Biochemist: What is the target, and where does the binder sit?

Structural biologist: It is dihydroneopterin aldolase from Gallionellaceae, an enzyme of folate biosynthesis. An 88-residue minibinder pairs its fourth strand with a target strand, while its first helix and first strand cover neighboring side chains. All structures and binding effects here are computed rather than measured, with a model scoring each interface.

Biochemist: The target sequence is: MPHVQRHEGIKLFAIIGVYEWEREAVRPLVFDVQLASERPLDLDRVEVAGRLSDWLIPCRYRLLEAQAEYLAQCMFRHWACSRVVLGIEKPGALGELARVGIRIARTR

The starting binder is: LKEKVEKHIKRVIKVDREVLKENPKLKMRLLYFKDKPIRFDGEKRFGNYILIQIIDEDGNILTELTIFFEKYHPEIEELAKEYKKLIQ

The predicted pose of the binder on its target:
Amino acid sequence: MPHVQRHEGIKLFAIIGVYEWEREAVRPLVFDVQLASERPLDLDRVEVAGRLSDWLIPCRYRLLEAQAEYLAQCMFRHWACSRVVLGIEKPGALGELARVGIRIARTR
Amino acid sequence: LKEKVEKHIKRVIKVDREVLKENPKLKMRLLYFKDKPIRFDGEKRFGNYILIQIIDEDGNILTELTIFFEKYHPEIEELAKEYKKLIQ
């Protein structure tokens, strides 16, 4: 029976976006991470958030799709998980009237 | 609002089309929902939204981009209908 863990609402900062003002400073992002594994993973929210933060340091992607793909690959390299569902929301991407997010599902 | 949303849709479609070129068995789908619930950012929200998806042969969603609006914008619904036809 697969083991599933979820860590929702992880708030971190990264450079993401196409506009010059978006690239001049980090912006808030909200992460939702679901990991499936055949064996229990010894991970808690603090470790998951810390690894995400570290992996985000070099990120300068224009689109959430590319950033999500990169992070999913980092998770597969670093953790013994068989499936990742990753959600990223970029508050304020289209002003206060709209929210933009991505969700990807990847199997090893 | 409409112009910013349209530019964003175009960028996403462009990226997704490159993925489909390298993975021809995948398909892209655009959906619009009015006054419906959605789980977004770990929260249950209620509103209007566009989903742009890449799906596999079995209908599994591999990638889903969401543009969520708390208010109804008729011009955005019409825009979504236009692009749904364009990508089919």
């Amino acid at each position: 029976m697969p083991h599933v863990q979820r860590h929702e609402g992880i708030k971190l900062f990264a450079i993401i976006g196409v506009y010059e003002w978006e690239r001049e400073a980090v912006r808030p992002l909200v992460f939702d991470v679901q990991l499936a594994s055949e064996r229990p993973l010894d991970l808690d929210r603090v470790e998951v958030a810390g690894r995400l933060s570290d992996w985000l340091i070099p990120c300068r992607y224009r689109l959430l799709e590319a950033q999500a793909e990169y992070l999913a690959q980092c998770m597969f390299r670093h953790w013994a998980c068989s499936r990742v569902v990753l959600g990223i929301e970029k508050p304020g991407a289209l002003g206060e009237l709209a929210r933009v997010g991505i969700r990807i599902a990847r199997t090893r | 609002l409409k112009e910013k949303v349209e530019k964003h849709i175009k960028r996403v479609i462009k990226v997704d089309r490159e993925v489909l070129k390298e993975n021809p068995k995948l398909k892209m789908r655009l959906l619009y929902f009015k006054d419906k619930p959605i789980r977004f950012d770990g929260e249950k929200r209620f509103g209007n939204y566009i989903l742009i998806q890449i799906i596999d042969e079995d209908g599994n969603i591999l990638t889903e981009l969401t543009i969520f609006f708390e208010k109804y914008h008729p011009e955005i619904e019409e825009l979504a209908k236009e692009y749904k036809k364009l990508i089919q």

Each variant is compared with the reference, the best design so far. What does the binder mutation F68W do?

Structural biologist: Predicted binding is unchanged. On strand 4, either aromatic residue rests against target R99 and keeps the backbone hydrogen bond to it.

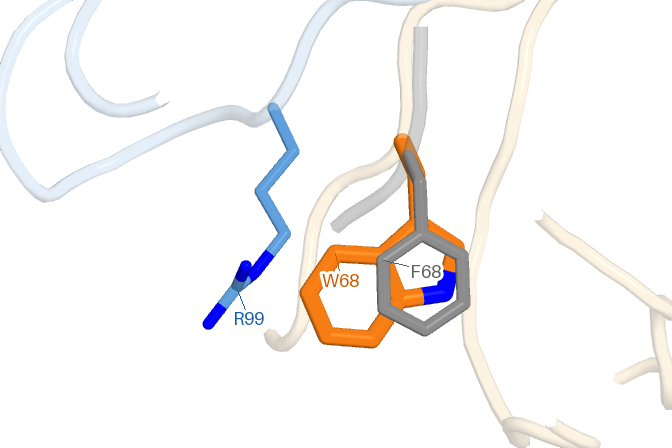
F68W beside target R99, with the old side chain gray, the new one orange and target residues blue. The close-ups each come from a single predicted structure, whose polar contacts are dashed; the text follows the consensus of the predictions, so the two can differ.

Biochemist: And R39K+I61V+L62F?

Structural biologist: It is about level by the score. F62 keeps the backbone bonds to target A105 and R106 and adds packing against R106. Binder position 39 has no steady partner, and 61 only grazes target A105.

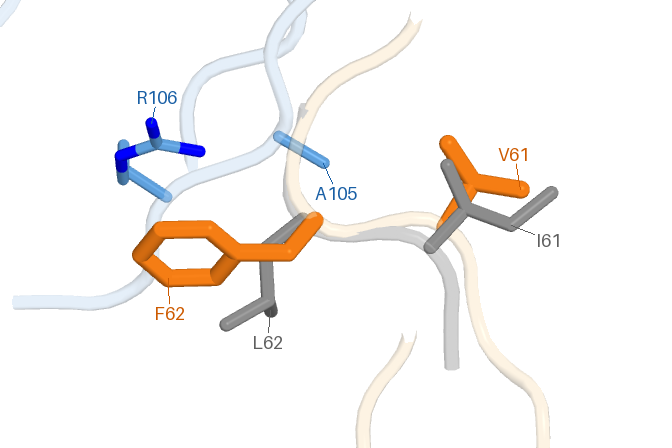
L62F and I61V with target A105 and R106.

Biochemist: What about L62D?

Structural biologist: The modelled interaction gets weaker. Aspartate retains the backbone bonds and adds a salt bridge to target R106, but binder V15 and R45 lose their packing on target L63 and R99, respectively. Aspartate suits strands poorly, which may outweigh the new charge pair.

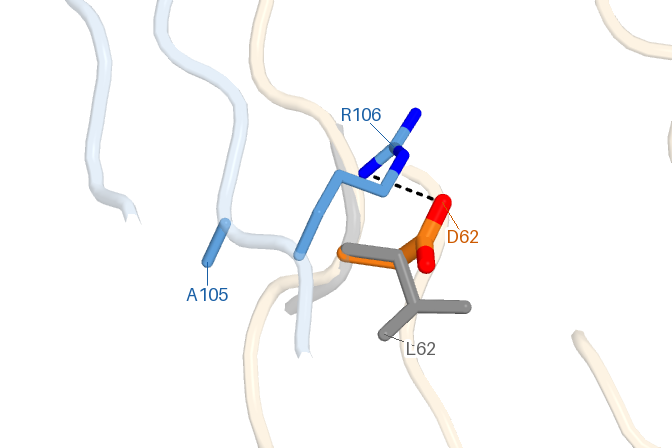
L62D with target A105 and R106.

Biochemist: How does R11Q, in helix 1, fare?

Structural biologist: It is predicted to strengthen binding and becomes the reference. Arginine touches target V18, whereas glutamine reaches both V18 and L63. Binder D41 also gains a backbone hydrogen bond to target E89, and binder T63 meets target E65. The shorter, neutral side chain may settle more easily in this setting.

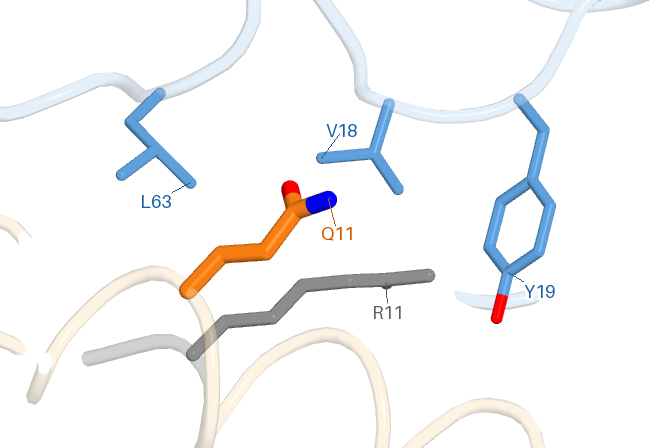
R11Q with target V18, Y19 and L63.

Biochemist: And L65H, on strand 4?

Structural biologist: Predicted binding is improved, so H65 joins Q11 in the reference. Leucine lies against target V100 and I102. Histidine keeps the I102 contact and both touches and hydrogen-bonds to target E65, probably suiting this boundary between nonpolar and acidic surface. Binder K7 now bonds to target Y19 and binder I67 meets target V100, although the contacts just gained by binder D41 and T63 disappear.

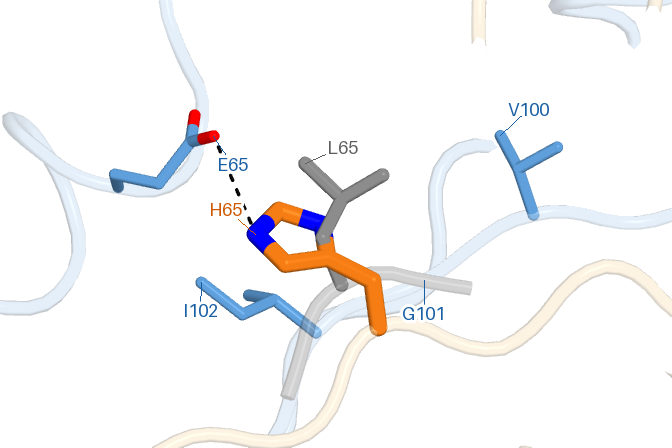
L65H with target E65, V100, G101 and I102.

Biochemist: What happens with V5F+R39K+T63Y?

Structural biologist: That variant is inferior by the score. Binder T63 sits against target I102 and I104 and hydrogen-bonds to R106. Tyrosine keeps these and adds contacts with target E65 and E69, but binder Q11 loses target L63. Binder K39 preserves the salt bridge that R39 now makes with target E8, yet approaches the positive R6. Binder position 5 remains marginal. No single mutation can be blamed.

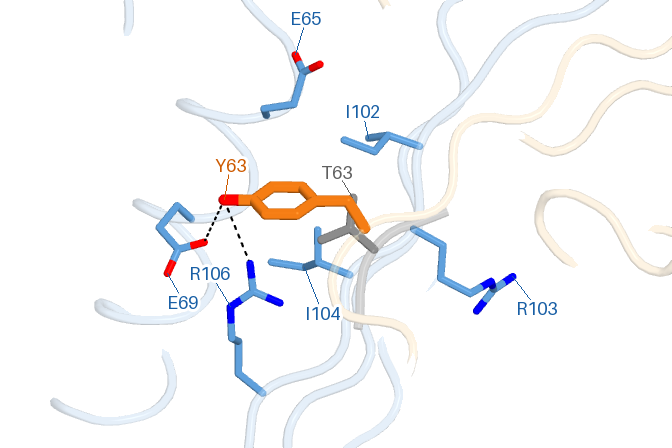
T63Y with target E65, E69, I102, R103, I104 and R106.

Biochemist: What about the loop mutation E70N?

Structural biologist: The modelled interaction holds steady. Glutamate only brushes target L97 and R99, and asparagine brushes L97, so little seems to be at stake.

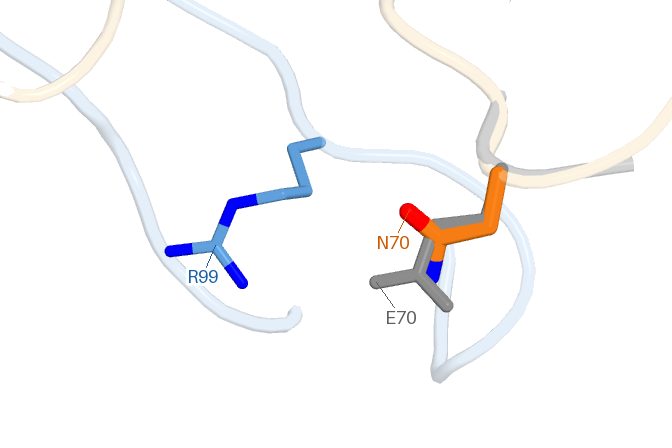
E70N with target R99.

Biochemist: And reversing a charge with D58K?

Structural biologist: Predicted binding stays about the same. Neither residue at this loop position has a lasting contact with the target.

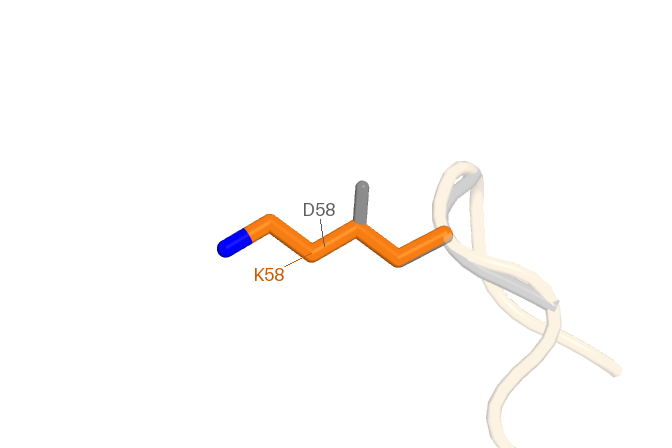
D58K, with no target residue near enough to draw.

Biochemist: How about K4L?

Structural biologist: It roughly ties with the reference by the score. Both side chains only skim target L94 from helix 1, so leucine presumably buries little surface.

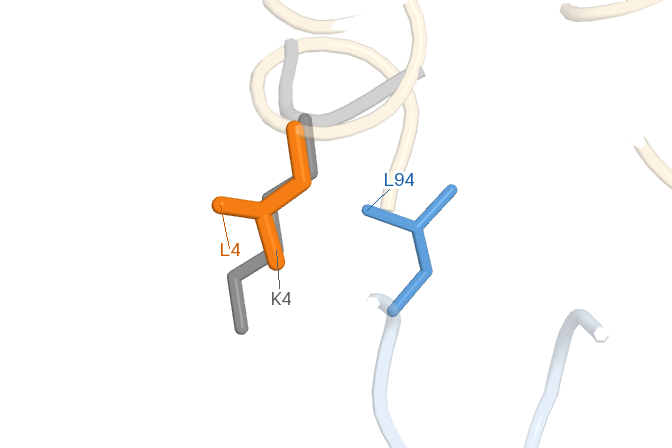
K4L with target L94.

Biochemist: What does adding a side chain with G42H do?

Structural biologist: It leaves predicted binding unchanged. The loop glycine hardly reaches target E8, while histidine lies against target E8, G9 and V30 and makes a backbone hydrogen bond to D32. Binder F40 loses its contact with target E89, however, which may offset those gains.

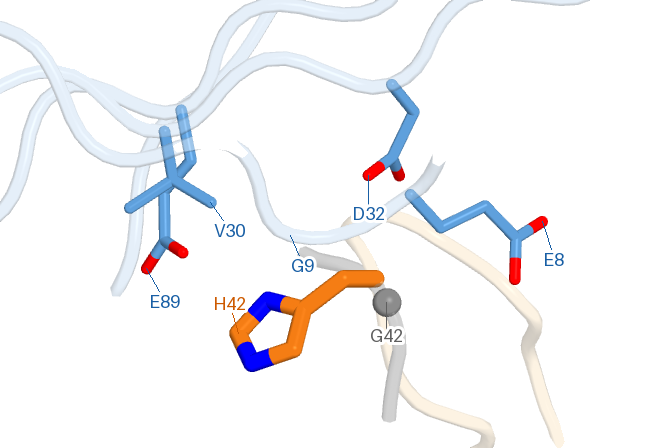
G42H with target E8, G9, V30, D32 and E89.

Biochemist: And R39N, on strand 1?

Structural biologist: The score shows no real difference. Arginine's salt bridge with target E8 goes, and asparagine only grazes target R6 and R103. That bridge appears dispensable.

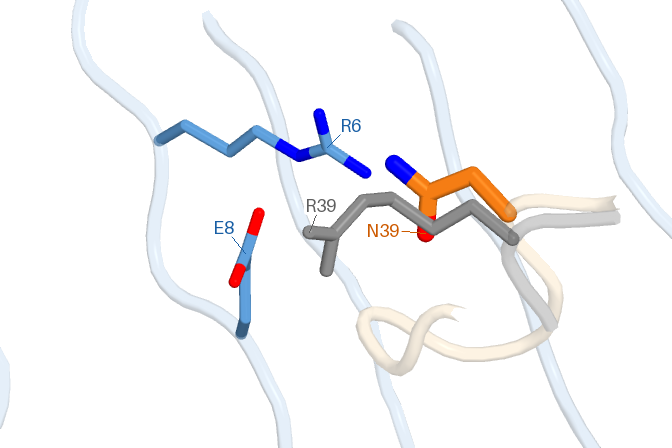
R39N with target R6 and E8.

Biochemist: What is the effect of E64W?

Structural biologist: It is predicted to weaken binding. The backbone bond to target R103 survives, and tryptophan adds packing on R103, I104 and A105, so the contacts do not explain the loss. Removing a negative charge near that arginine is one possible cause.

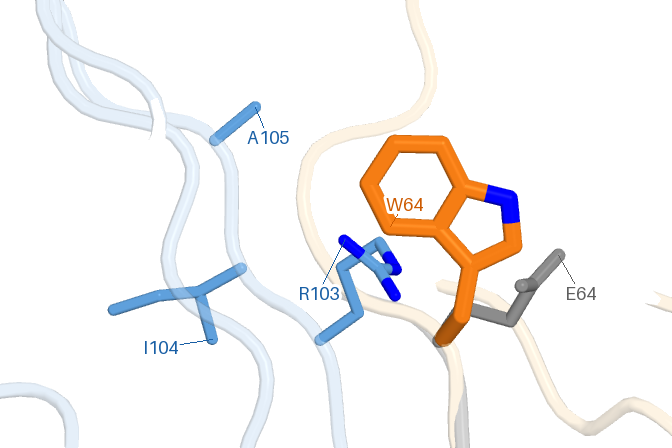
E64W with target R103, I104 and A105.

Biochemist: And I61V by itself?

Structural biologist: Predicted binding is unchanged. Either loop residue makes only glancing contact with target A105.

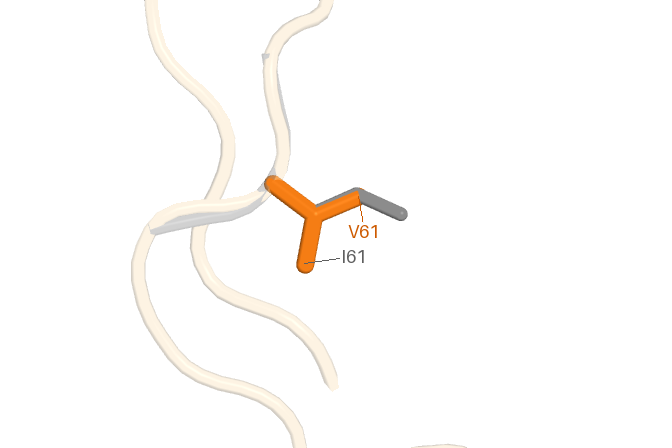
I61V, with no target residue near enough to draw.

Biochemist: How does L62F+T63Y+E64Y compare?

Structural biologist: The modelled interaction gets much weaker. Binder position 62 loses its backbone bond to target A105, position 63 its hydrogen bond to target R106, and Q11 its contact with target L63. New packing on target R103 and R106 does not compensate. Three consecutive aromatics may distort the strand pairing, since L62F preserves it in the earlier combination.

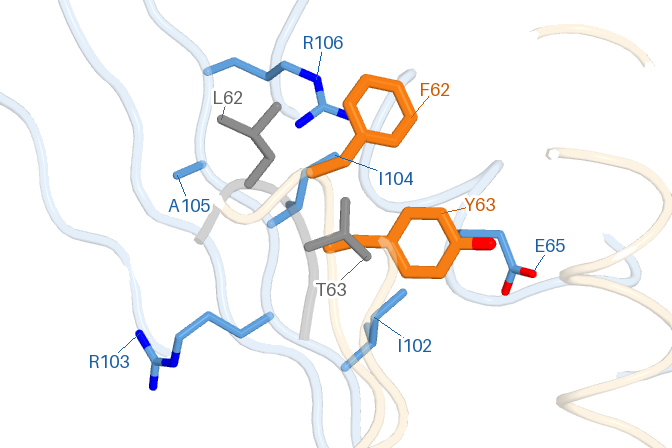
T63Y and L62F with target E65, I102, R103, I104, A105 and R106.

Biochemist: What about Q11R+D41A+R45L?

Structural biologist: It is superior by the score and becomes the reference. Binder D41 has a salt bridge to target R99 but sits near the negative E89, while binder R45 crowds the positive R99. The mutations remove both like-charge pairs. A41 keeps the packing on target V30 and E89 and gains a backbone hydrogen bond to D32. L45 scarcely reaches target R99, which now pairs with binder E43. The restored R11 touches target L63 just as glutamine does. Relief of repulsion is a plausible explanation, though the mutations' effects are not separated.

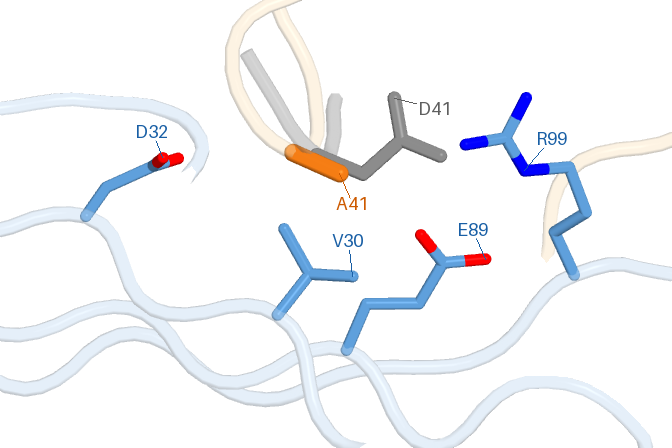
D41A with target V30, D32, E89 and R99.

Biochemist: And F40I+L62Y+I67T?

Structural biologist: Predicted binding is greatly reduced. The binder cannot be placed reliably, so its new contacts are unknown. In the reference, F40 covers target E89, R99, V100 and G101, binder I67 touches target V100, and binder L62 bonds to target A105 and R106. Losing the ring at 40 and making 67 polar may undermine the central packing, but any of the three could contribute.

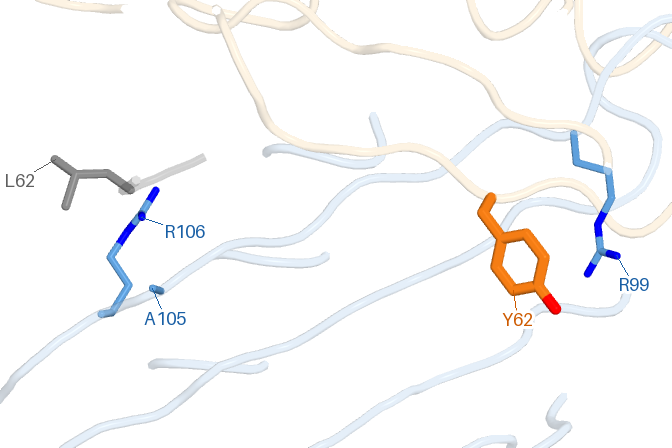
L62Y laid onto the earlier design's pose, with target R99, A105 and R106.

Biochemist: Which design ranks highest overall?

Structural biologist: The one with D41A+R45L+L65H, position 11 having returned to arginine. It is far superior to the start by the score, and its interface is confidently predicted. Its sequence is: LKEKVEKHIKRVIKVDREVLKENPKLKMRLLYFKDKPIRFAGEKLFGNYILIQIIDEDGNILTEHTIFFEKYHPEIEELAKEYKKLIQ

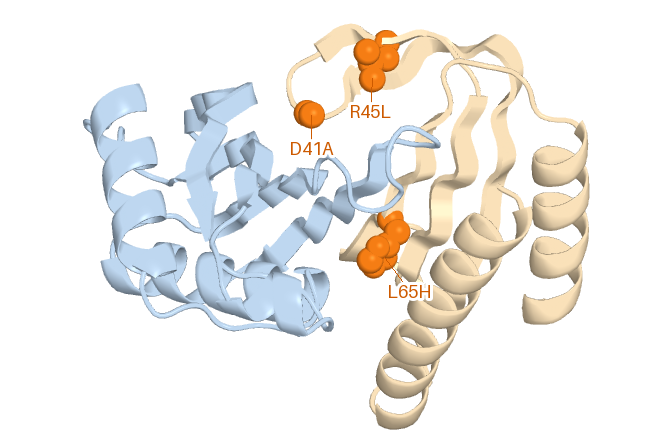
The final complex, with the target pale blue, the binder pale orange and side chains that differ from the start as orange spheres.

Biochemist: So what does this target want from a binder?

Structural biologist: The predictions favor an intact strand pairing, with the backbone at binder positions 62, 64, 66 and 68 bonded to target A105, R103, G101 and R99. Along that strand, they favor a hydrophobic residue at 62, keeping threonine at 63 and glutamate at 64, and a histidine at 65 that can both pack and hydrogen-bond to target E65. The best design also retains aromatic F40 and nonpolar I67 over target V100, and keeps helix 1 against target L63. Neutral residues at binder positions 41 and 45 appear to suit the charged patch around target E89 and R99.

The predictions are indifferent to the single mutations tried at binder positions 4, 39, 42, 58, 61, 68 and 70. They disfavor aspartate at 62, tryptophan at 64 and the combinations containing tyrosine at 63. Extra contacts alone do not ensure stronger predicted binding, so avoid adding bulk at the expense of strand pairing or existing packing.